Engineer: This site mixes greasy patches with basic side chains across helix and strand, so a binder has to cover nonpolar surface without stranding charges. The target is a BlaI/MecI/CopY family transcriptional regulator from Eubacteriales, possibly just one domain.

Its sequence: MRKKTFELTKGEERIMEFFWDSQSPLTSMDISSMTDEFNDSYIHRLLTSLLKKEMLEVNGIEKSGKQYARKFVPTMTREEYGAMVMKGLGIKDEKALAKVAAALFKKPEGTDGKEETDTKELIKELENIVEQLKNS

The starting 77-residue minibinder: MIIDREEYELFIDPFGDGLLITVQFKENGYAADFLADDPDSINYSNVPPSYREKVARVAREVMPEARRLYEEWKRSQ

In silico complex, binder last:
Amino acid sequence: MRKKTFELTKGEERIMEFFWDSQSPLTSMDISSMTDEFNDSYIHRLLTSLLKKEMLEVNGIEKSGKQYARKFVPTMTREEYGAMVMKGLGIKDEKALAKVAAALFKKPEGTDGKEETDTKELIKELENIVEQLKNS
Amino acid sequence: MIIDREEYELFIDPFGDGLLITVQFKENGYAADFLADDPDSINYSNVPPSYREKVARVAREVMPEARRLYEEWKRSQ
């Protein structure tokens, strides 16, 4: 039931990755310049679908000479989208969510040093999230 | 704002006192951006030459109604 509202295709998810990786709004031509996986007409179809699904919104327009183009931004972070997908699959009991989080943080074998630094940053992020939850 | 029509999707987005219109055709995915008040503003970069007269015709039909459509939509929000 809940999952029917926001199911993205592989192409749509791929387009969202460009937005989630970007620090600023993007136009369709920006996407076209970042990849050759899609022709321009298909990029426009994907952007239209993502607007209708409310995964993107228009954040302004860009002017180049006499031409204008919409600039888009994501309506949610990659992490918020992931949480929404998990909830749509029925993973929304707090105990189940905690187990998913623990599974995601399980360390792969054979990565030293750099992983220790990443772990400290991860722990700090988790502490911030715990503080946010206490204050909500 | 998005309006679904038989042959195309119609997008109307404000900027300052103006409106940017985007039309995306369902049959081929070609899209054009233009200002509601400037018929010389049509961006044909994603439209092959053979389809540009169709785009120009649709733009001329949409430009005069764009402000009304946007204001009606805005009031319903």

Analyst: Every structure and binding effect here comes from computation, not measurement. Substitutions are always in the binder, and each design is built on and compared with the template, the best so far.

Engineer: Is E9T+F11V+N28W+N46Y expected to increase affinity?

Analyst: No; little change is expected. The binder's second strand gives up E9's salt bridge to target K52 and F11's packing on target T48 and L51. New salt bridges, binder D4 to target K52 and binder D13 to target R70, may compensate. The template stays.

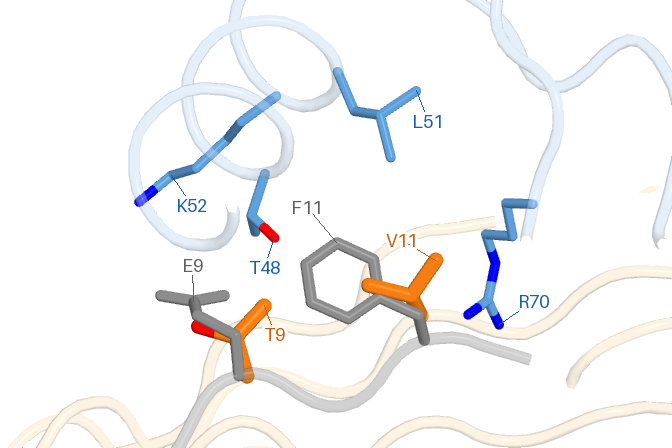
F11V and E9T near target T48, L51, K52 and R70, with old side chains gray, new ones orange and target residues blue. In every panel, a dashed line is a polar contact in that particular model; only those that persist from model to model count as bonds in the text.

Engineer: I only have budget for improvements. Does F15Y+L20F+G29E+N46S qualify?

Analyst: It doesn't; predicted binding is flat. Binder Y15 keeps the old contacts with target I61 and Y68, and the larger F20 adds Y68. Binder Q24 lets go of target H44, perhaps offsetting that gain.

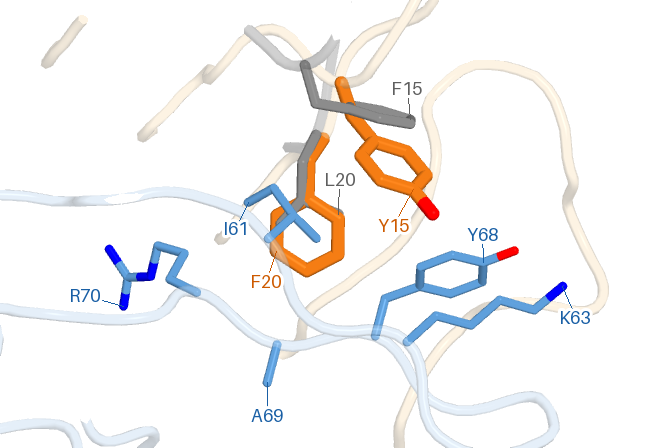
L20F and F15Y beside target I61, Y68, A69 and R70.

Engineer: Is E9L+D13W+T22N+A31V worse at binding than the template?

Analyst: Yes, it is predicted to be far worse, with no reliable binding arrangement. Leucine cannot replace binder E9's salt bridge, and tryptophan might crowd target V58, where binder D13 rests. Neither cause is isolated.

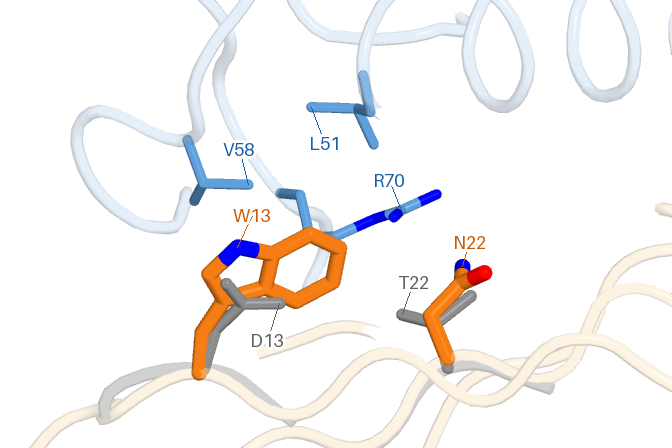
D13W and T22N overlaid on the template's pose, near target L51, V58 and R70.

Engineer: Up, down or flat: how does F11L+L20A affect binding?

Analyst: Down, in the prediction. Binder L11 leaves target T48 and L51 for R70. On the third strand, A20 still touches target I61 but stops packing against A69 and R70. New polar contacts with target R70 apparently don't repay the lost nonpolar coverage.

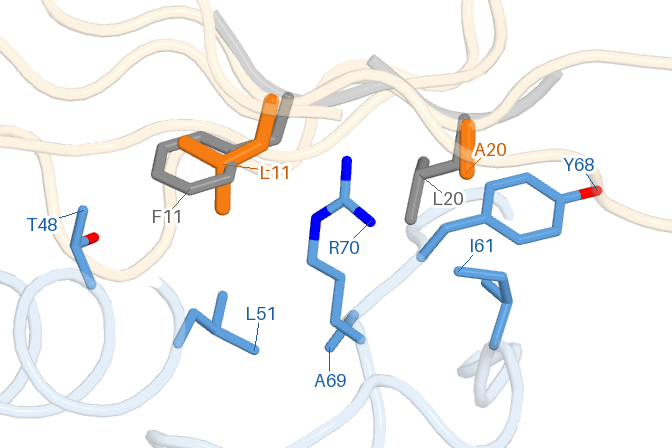
L20A and F11L near target T48, L51, I61, A69 and R70.

Engineer: Is N28S+L35F predicted to strengthen or weaken binding?

Analyst: Predicted to weaken it greatly, leaving the complex uncertain. Binder N28 only grazes the target, whereas L35, on the fourth strand, rests against target Y68. A rigid ring may fit poorly there, though the loop substitution could also matter.

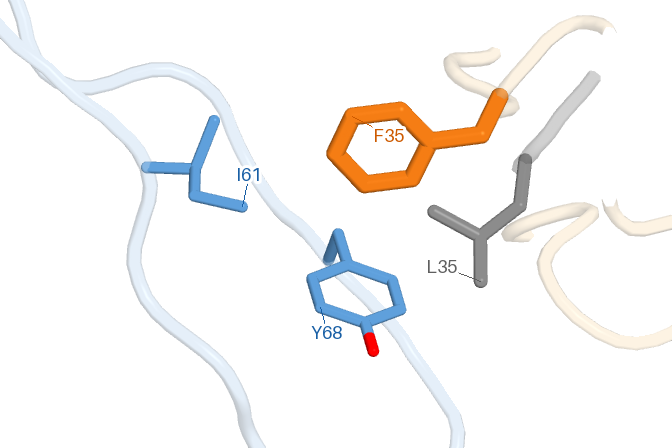
L35F beside target I61 and Y68.

Engineer: Is G29Y+N46S expected to increase affinity?

Analyst: Yes, an increase is expected, and this becomes the template. Binder G29 hardly meets the target's helix; Y29 lies against S41 and R45 there and hydrogen-bonds to H44 through backbone. Binder S46 gives up asparagine's hydrogen bond to target H44. The ring's added surface is the likelier benefit, since N46S also appears in an earlier flat design.

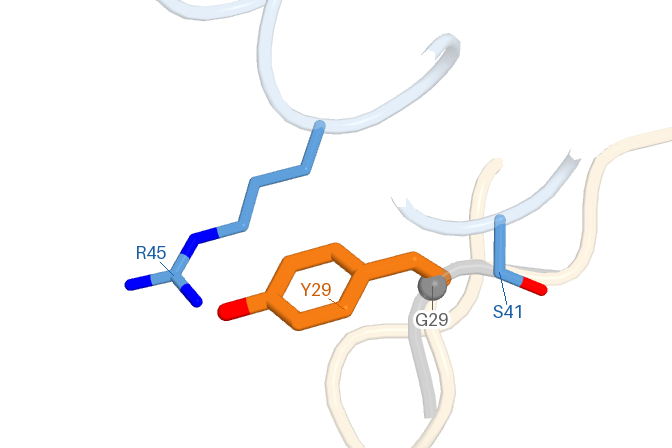
G29Y beside target S41 and R45.

Engineer: Does Y29G+D33L qualify as an improvement?

Analyst: It doesn't; predicted binding falls steeply, and the binder has no convincing placement. Glycine removes the ring covering target S41 and R45, while leucine replaces an aspartate that skims target Y68, A69 and R70. Losing the ring plausibly hurts, but the starting design manages with glycine, so that explanation is incomplete.

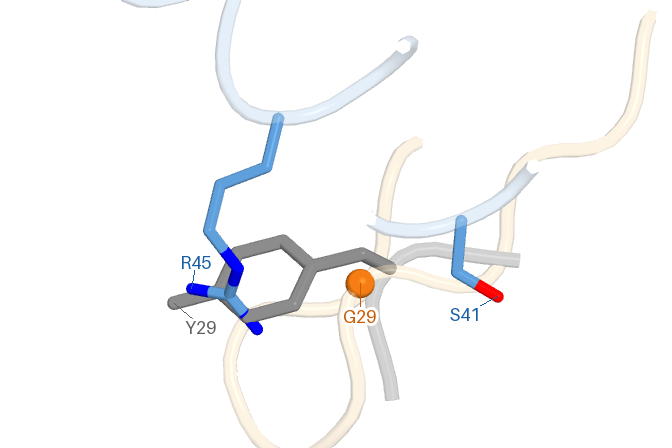
Y29G beside target S41 and R45.

Engineer: Is T22V+A31K worse than the template?

Analyst: Yes, far worse in the model, with no dependable pose. Valine lacks the hydroxyl that lets binder T22 hydrogen-bond to target R70. Lysine puts a long, charged chain where little A31 meets target H44, which may cause crowding.

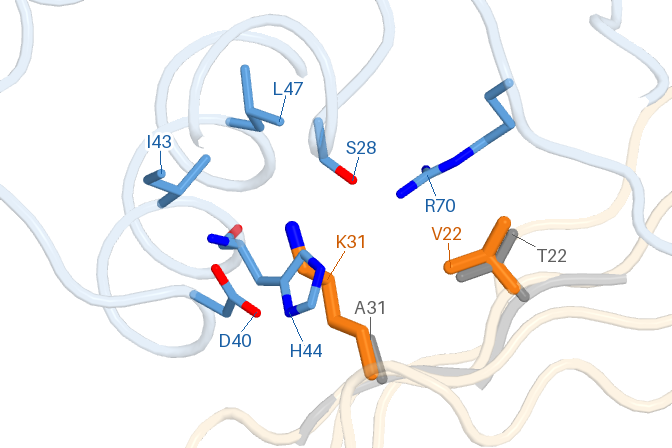
T22V and A31K overlaid on the template's pose, near target D40, H44, L47 and R70.

Engineer: Up, down or flat for E9D+Y30H+A31P+D33L?

Analyst: Up, by a large predicted margin, making this the template. Binder L33 packs against target Y68 and R70, which aspartate only brushed; leucine presumably suits the ring and the arginine's nonpolar stem. Binder P31 keeps the contact with target H44, while H30 makes no lasting contact. Binder D9 retains the salt bridge to target K52, and D4 adds another, although T22 loses its hydrogen bond to target R70. Credit belongs to the set, especially as D33L fares badly alongside Y29G.

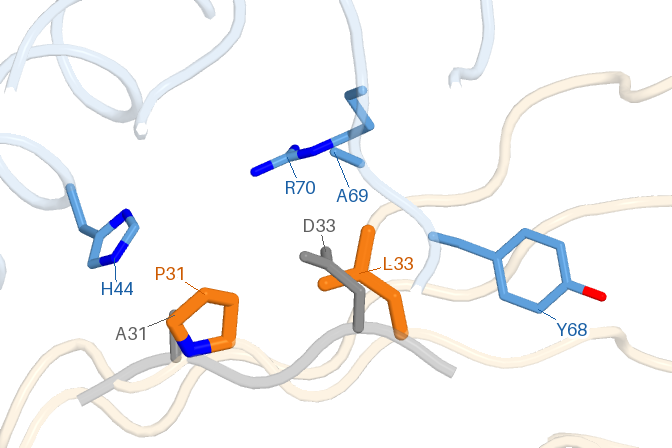
D33L and A31P beside target H44, Y68, A69 and R70.

Engineer: Does D4N+F11Y strengthen or weaken binding?

Analyst: It is predicted to weaken it sharply. Neutral N4, on the binder's first strand, loses the salt bridge to target K52. Binder Y11 keeps target L51 but loses T48. Both the missing charge and the added hydroxyl could contribute.

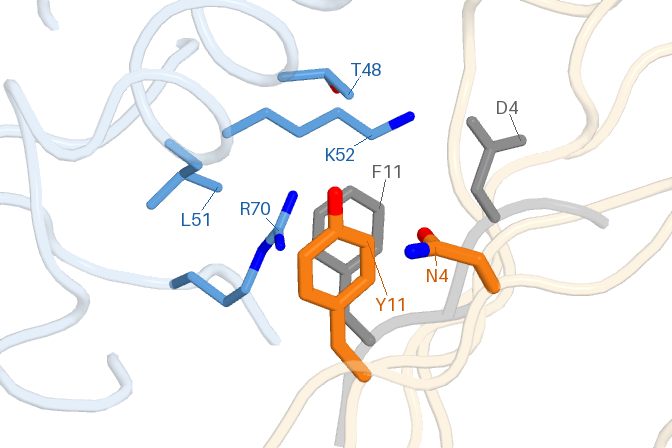
F11Y and D4N near target T48, L51, K52 and R70.

Engineer: Is F15W+N28L+S41Q+N43Y expected to increase affinity?

Analyst: No; a large decrease is expected, without a trustworthy complex. Tryptophan may be too bulky where binder F15 meets target I61 and Y68. The other substitutions alter binder loops near target S41, K66 and Y68, so the cause stays open.

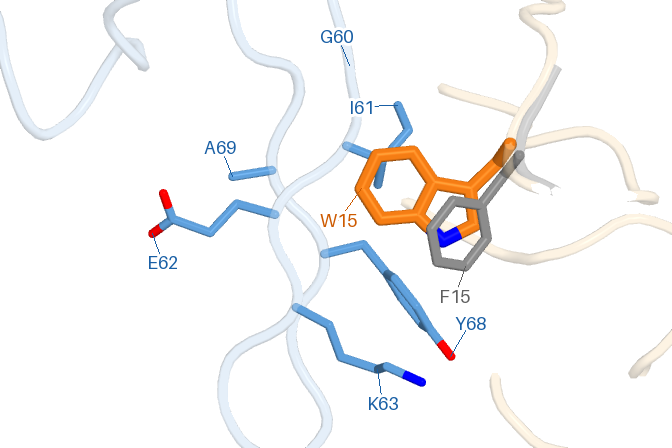
F15W overlaid on the template's pose, near target I61, K63 and Y68.

Engineer: Does F11M+Y29K earn a place in my budget?

Analyst: It doesn't; modelled binding goes far down. Binder M11 keeps target T48 but trades L51 for R70. Binder K29 still lies against target R45, now bringing a like charge. Two aromatic faces disappear, and their flexible replacements probably pack less well.

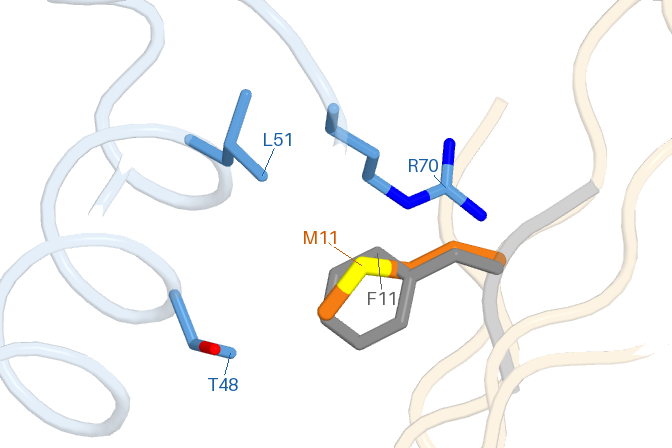
F11M near target T48, L51 and R70.

Engineer: Is D9E+Q24H worse than the template?

Analyst: Yes, it is predicted to be much worse. Binder E9 keeps the salt bridge to target K52, and H24 keeps the hydrogen bond to target T48 while adding contact with H44. Binder S46 loses a hydrogen bond to target Q67, but the contacts don't explain so large a drop.

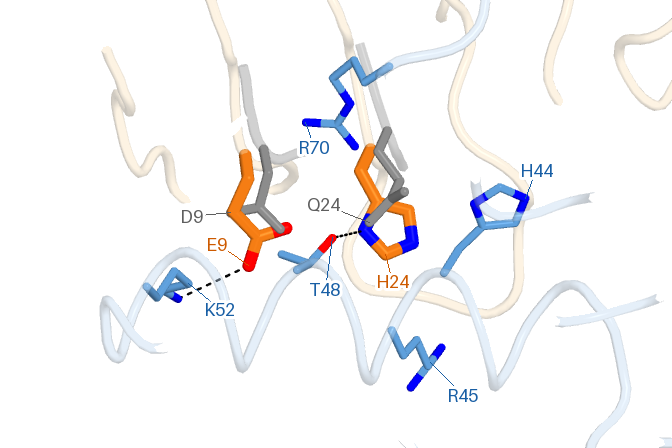
Q24H and D9E near target H44, T48 and K52.

Engineer: Up, down or flat for F11D+F15L?

Analyst: Far down, as computed. Binder D11 forms a salt bridge with target R70 but abandons T48 and L51, and binder L33 loses its packing on that arginine. Binder L15 still touches target I61 and Y68. The new charge pair seems a poor exchange for the lost packing.

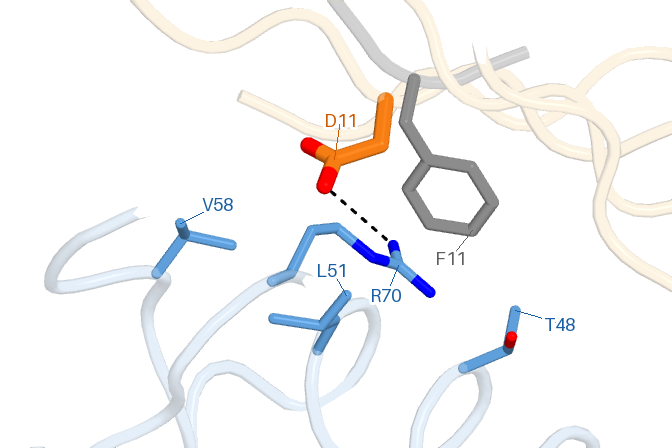
F11D near target T48, L51, V58 and R70.

Engineer: Is D4E+D9R+D13K+L35F predicted to strengthen or weaken binding?

Analyst: Predicted to weaken it severely, with no credible docking. Two binder acids become bases facing target K52 and the neighborhood of R70, so repulsion is plausible. L35F again alters the contact with target Y68, so charge may not be the whole cause.

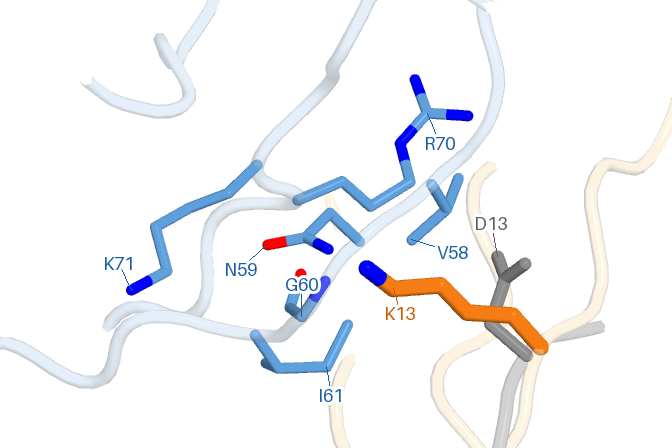
D13K overlaid on the template's pose, near target V58, R70 and K71.

Engineer: Is D4Y+Y29H expected to increase affinity?

Analyst: No; a large decrease is expected. Binder Y4 touches target K52 but cannot form a salt bridge. Binder H29 still meets target R45, with a smaller, more polar ring. Either could be costly.

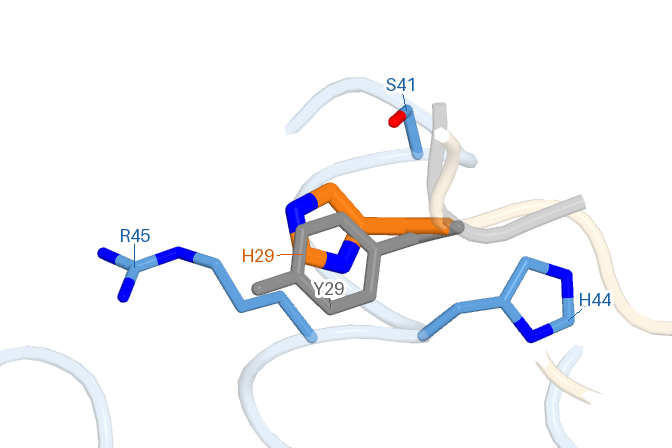
Y29H beside target S41, H44 and R45.

Engineer: Which design is best overall?

Analyst: The one carrying E9D+G29Y+Y30H+A31P+D33L+N46S, with a confidently modelled interface and far better predicted binding than the start.

Its sequence: MIIDREEYDLFIDPFGDGLLITVQFKENYHPALFLADDPDSINYSSVPPSYREKVARVAREVMPEARRLYEEWKRSQ

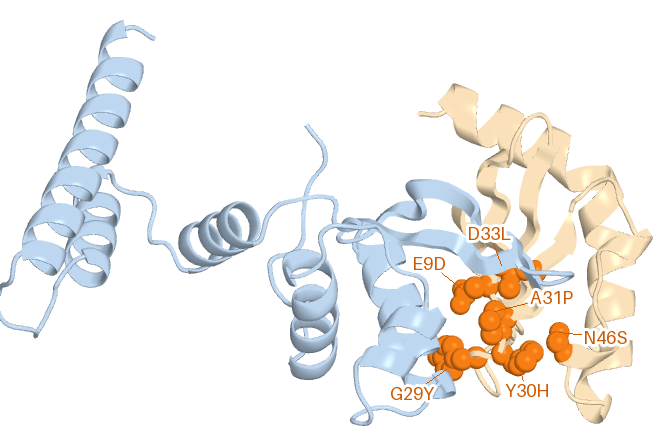
The whole final complex, with the target pale blue, the binder pale orange and side chains that differ from the start as orange spheres.

Engineer: What does this target want from a binder?

Analyst: The predictions favor nonpolar strand surfaces with well-placed acids. Binder F11 covers target T48 and L51, while F15, L20, L33 and L35 gather around target Y68, the first two also reaching I61. Along the target's helix, they favor binder Y29 against R45, compact P31 against H44 and Q24 hydrogen-bonding to T48. Binder D4 and D9 pair with target K52.

The designs with poor predicted binding suggest avoiding positive charge at binder positions 9, 13, 29 and 31, loss of the acid at 4, and extra bulk at 13 or 35. Position 15 accepts tyrosine in one design, but tryptophan looks risky, and no design replacing F11 comes out ahead. Since the substitutions always come in groups, these preferences remain inferences.